User: A tyrosine on a target loop sits amid several binder side chains in this complex. The target is a redoxin domain-containing protein from a Gammaproteobacteria bacterium, and its partner is a 63-residue minibinder.

Target: MQHKQNRSNGYLAALLLALSAFMLPANAARNMPRIAPEFTHAEAEAWLNAAPLSLRSLRGRVVLVDFWTFDCWNCYRSFPWLHSLERRHAEAPFAVIGVHTPEFEHERQKSRLLEKIEEYRLTHPIMIDNDFSYWNAVGSRYWPSFYLIDKQGMIRATFFGQTDVGSAQAHKIDAMIDTLLAE

Starting binder: MEIFFEDLDERVRVEFIRLRRNDDGFLEVYVFGRDDDDERVRYLFLIDDDGDINFISARREDR

How does the binder sit?

Advisor: That tyrosine is the target's Y142, which meets binder N22, E28, L44, L46 and I56. Nearby, acidic binder residues pair with the target's R30, R141 and K172. All structures and outcomes here are computed predictions, untested by experiment.

User: Each step changes the working design, the best binder so far. What about L19Y+F55L?

Advisor: Strand residue L19 has no steady contact, while F55 rests on target N74 and shares a backbone hydrogen bond with target Q162. The pair is predicted to be harmful, leaving no reliable pose. Losing the aromatic ring may matter, but either change could be responsible.

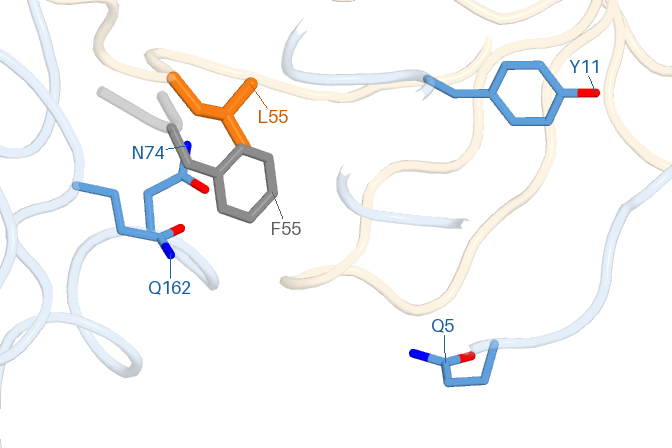
F55L near target N74 and Q162, with the old side chain gray, the new one orange and target residues blue. Each close-up shows one of several predicted models, with close polar atoms joined by dashes; the text goes by what most predictions agree on, which may be fewer bonds.

User: D24M+F45M?

Advisor: Loop residue D24 grazes target R141 and F160; strand residue F45 has no lasting contact. This step is predicted to be harmless, but no advance. In a shifted pose, M24 lies against target R30 and F160, with a backbone hydrogen bond to R30, and M45 meets target L12. Binder F55 leaves target N74, perhaps offsetting the gains.

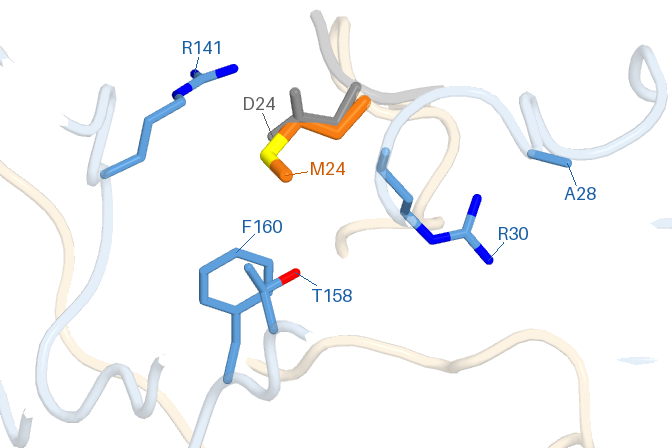
D24M beside target R30, R141 and F160.

User: R34V+R59K?

Advisor: R34, on a strand, makes no steady contact, and loop residue R59 forms a salt bridge with target E103. Little difference is expected, so the working design stays. V34 is similarly uninvolved, and lysine keeps the bridge, suggesting that either positive side chain serves.

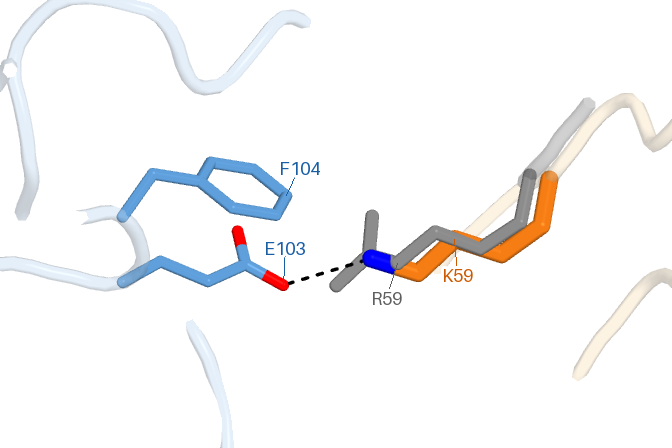
R59K with target E103 and F104.

User: L8R+D24E?

Advisor: Both sit in loops, L8 brushing target W73 and D24 skimming target R141 and F160. The variant is expected to be a stronger binder and becomes the working design. The pose shifts, with R8 against W73 and E24 against target R30 and F160. Longer side chains probably reach these surfaces better, though the credit cannot be divided.

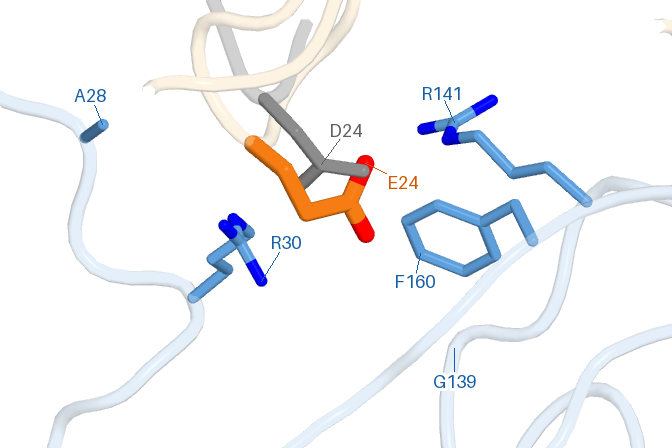
D24E among target R30, R141 and F160.

User: L46Y?

Advisor: From its strand, L46 presses against target Y142 and F160. This change alone is predicted to be very harmful, and no dependable pose remains. The spot between the rings likely suits a compact hydrophobic side chain, with little room for tyrosine.

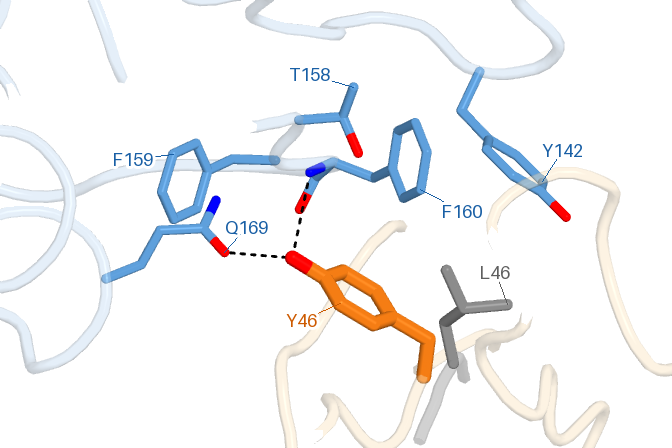
L46Y near target Y142 and F160.

User: V29E+L44H?

Advisor: Both are strand residues: V29 lacks a steady contact, and L44 leans on target Y142. Together the changes are expected to hurt badly. With no trustworthy pose, the cause is uncertain: histidine may cover Y142 poorly, or glutamate may unsettle the binder's fold.

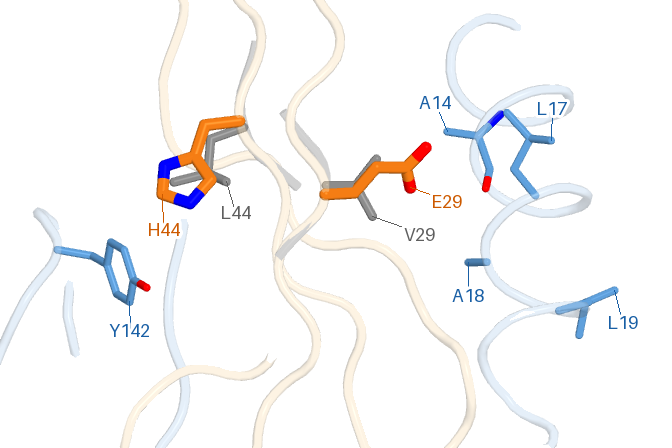
V29E and L44H with target L17, L19 and Y142.

User: R8K+D48P+I56E?

Advisor: R8 lies on target W73, strand residue D48 pairs with target K172, and loop residue I56 touches target Y142 and F160. A much weaker binder is expected, without a convincing pose. Proline removes a charge and could disrupt the strand, while glutamate brings charge to an aromatic patch. No change is tested alone.

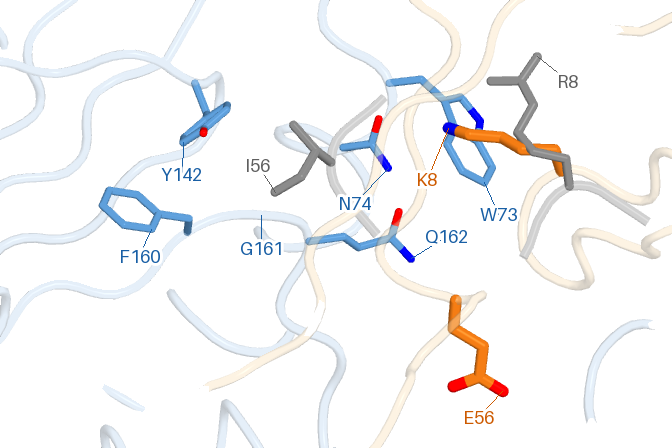
I56E and R8K overlaid on the earlier pose, with target W73, Y142 and F160.

User: E24V+E28R+R59Q?

Advisor: E24 rests on target R30 and F160, strand residue E28 packs against and hydrogen-bonds to target Y142, and R59 pairs with target E103. The combination is predicted to be severely harmful, and its placement is unresolved. Reversing the charge beside Y142, near the target's arginines, is one plausible cause.

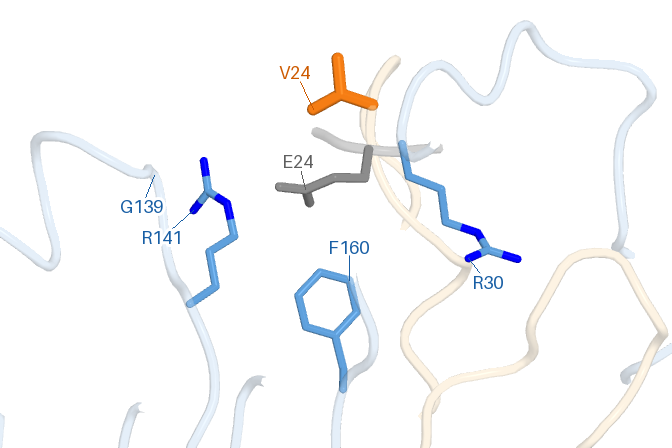
E24V overlaid on the earlier pose, with target R30, R141 and F160.

User: D23P?

Advisor: Loop residue D23 touches target R141 and forms a salt bridge with it. Proline is expected to help, and it is carried forward. P23 still packs against R141, and binder I47 gains contact with target S20. Stiffening the loop may be worth more than the lost bridge.

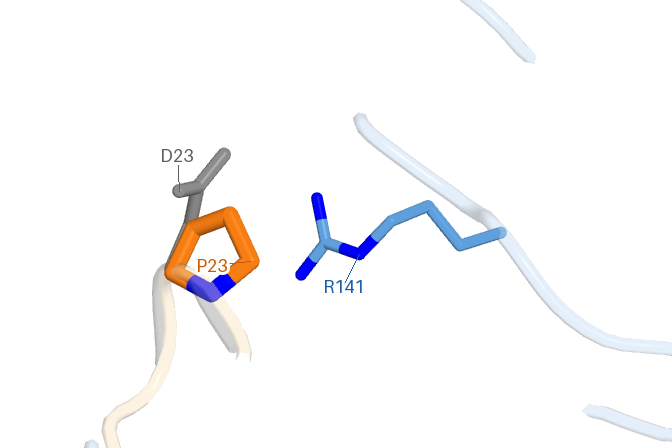
D23P beside target R141.

User: D48Y+D49Y?

Advisor: D48 pairs with target K172, while D49, in the adjoining loop, only skirts target L24, A28, R30 and N31. These changes are expected to hurt greatly, and no credible pose emerges. Two bulky rings may crowd the turn while removing charge that complements the target.

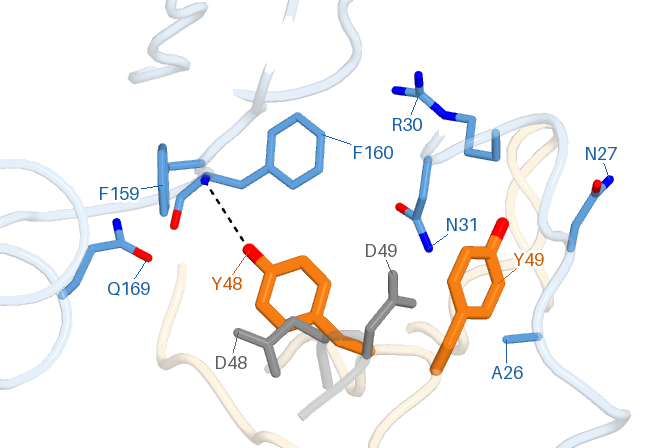
D48Y and D49Y near target N27, R30 and F160.

User: F4S+N54E?

Advisor: On their strands, F4 lightly touches target S8 and N9, and N54 grazes target F160 and Q169. The pair is predicted to be very harmful, with no settled pose. Such faint contacts do not explain the result.

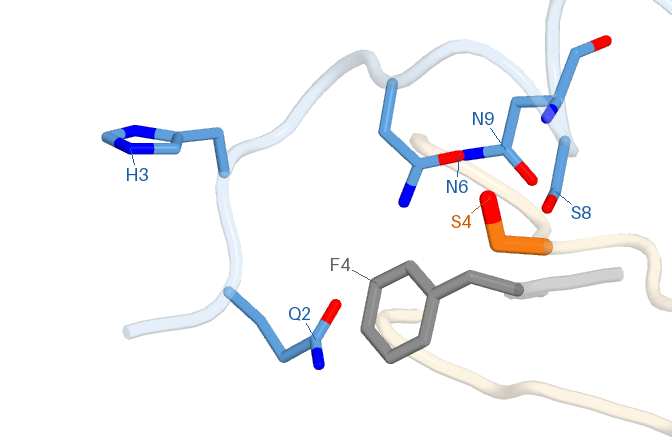
F4S overlaid on the earlier pose, near target S8 and N9.

User: F26D+I56V?

Advisor: Strand residue F26 lies against target F160, and I56 against target Y142 and F160. This step is predicted to be helpful and gives a new working design. D26 forms a salt bridge with target R30, while V56 keeps both aromatic contacts. As the pose shifts, binder D7 engages target W73, R77 and Q162, and contacts with target L12 and L16 fade. The added polar pairings may explain the gain, but neither change is isolated.

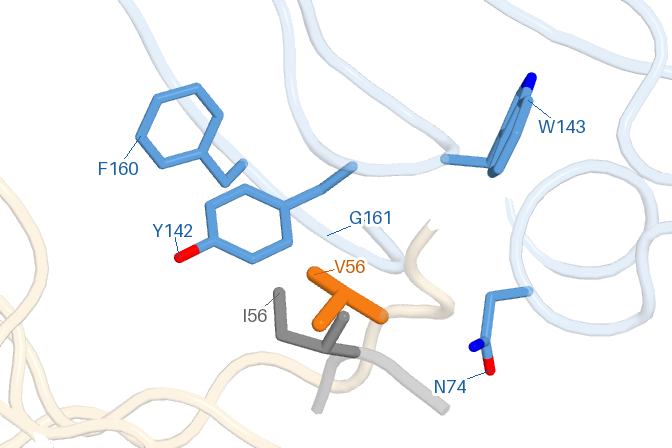
I56V with target Y142, W143 and F160.

User: N22Q+R59L?

Advisor: Strand residue N22 hydrogen-bonds to target Y142, and R59 now rests on target F132 and W143. The changes are predicted to be harmless, without improvement, and are not kept. Q22 bonds to both Y142 and target R141, but binder P23 loses R141. L59 preserves the aromatic contacts, suggesting that charge is dispensable there in this pose.

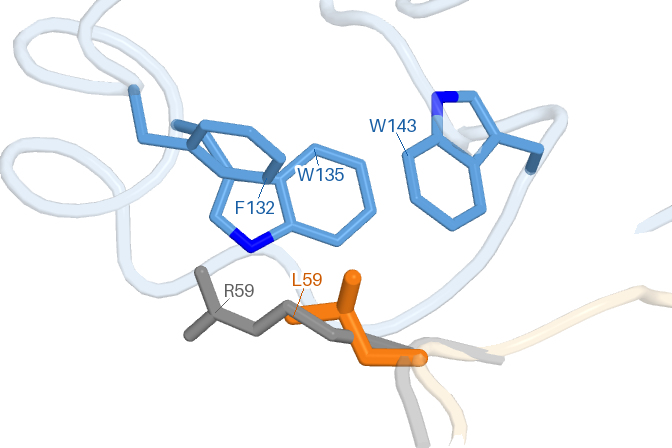
R59L with target F132, W135 and W143, the old binder overlaid on the new pose.

User: Y30R?

Advisor: The binder's Y30, on a strand, has no steady target contact. Arginine is expected to neither help nor hurt, so the working design stands. It finds no partner either, which probably explains the tolerance, although binder D7 loses a hydrogen bond to target W73.

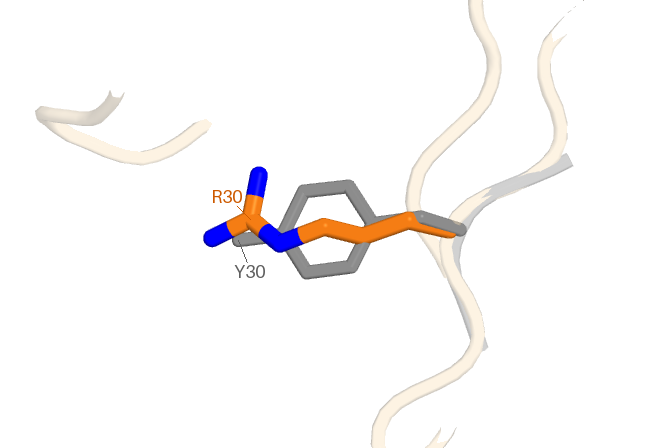
Binder Y30R, the old binder overlaid on the new pose, with no target residue close enough to draw.

User: F4Y+Y43R+F55Y?

Advisor: Strand residues F4 and Y43 have no steady contacts here, and F55 bonds through its backbone to target Q162. The result is expected to be a stronger binder, and all three changes stay. Y55 retains that bond, while Y4 and R43 remain uninvolved. Binder D7 trades its earlier links to target W73, R77 and Q162 for hydrogen bonds to target N74 and, through backbone, W73. The contacts do not clearly explain the gain.

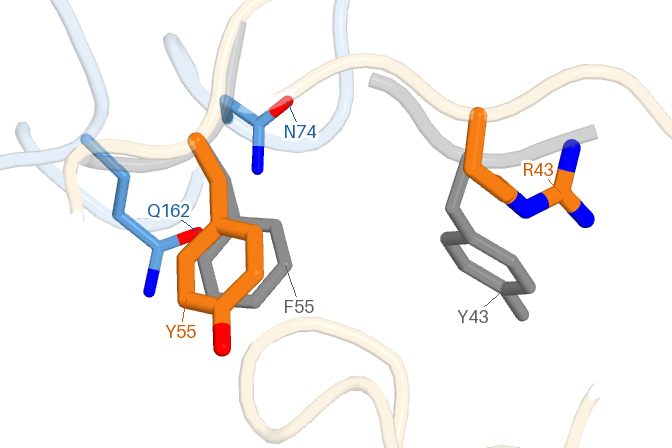
F55Y and Y43R with target N74 and Q162.

User: Which design comes out best?

Advisor: That last one, carrying F4Y+L8R+D23P+D24E+F26D+Y43R+F55Y+I56V. It has a confidently modelled interface and is expected to be a much stronger binder than the start.

Final binder: MEIYFEDRDERVRVEFIRLRRNPEGDLEVYVFGRDDDDERVRRLFLIDDDGDINYVSARREDR

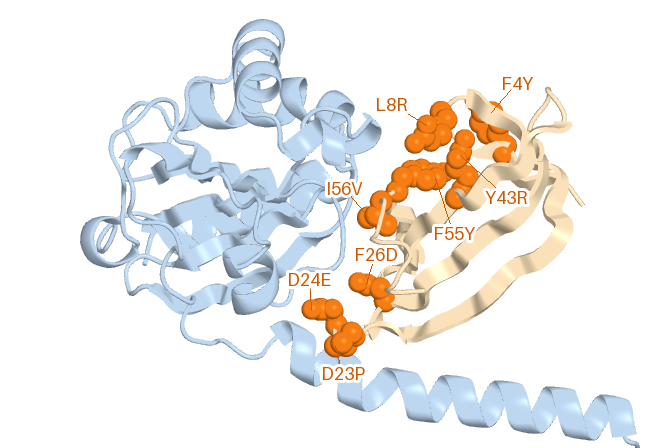
The final complex, target pale blue and binder pale orange, with side chains that differ from the start as orange spheres.

User: What does this target want from a binder?

Advisor: The predictions favor compact hydrophobic side chains at binder 44, 46 and 56 against target Y142 and F160, with binder N22 and E28 hydrogen-bonding to Y142. Around them, they favor acids: binder 24 for target R141, 26 for target R30, and 48, 50 and 52 for target K172. Proline suits binder 23, arginine at 8 covers target W73, and the backbone at 55 and 57 pairs with target Q162 and W143. Binder 59 is more permissive.

The clearest thing to avoid is tyrosine at binder 46. Polar replacements at 44 or 56, charge reversal at 28 and loss of the acid at 48 also look unfavorable, though each appears only alongside other changes.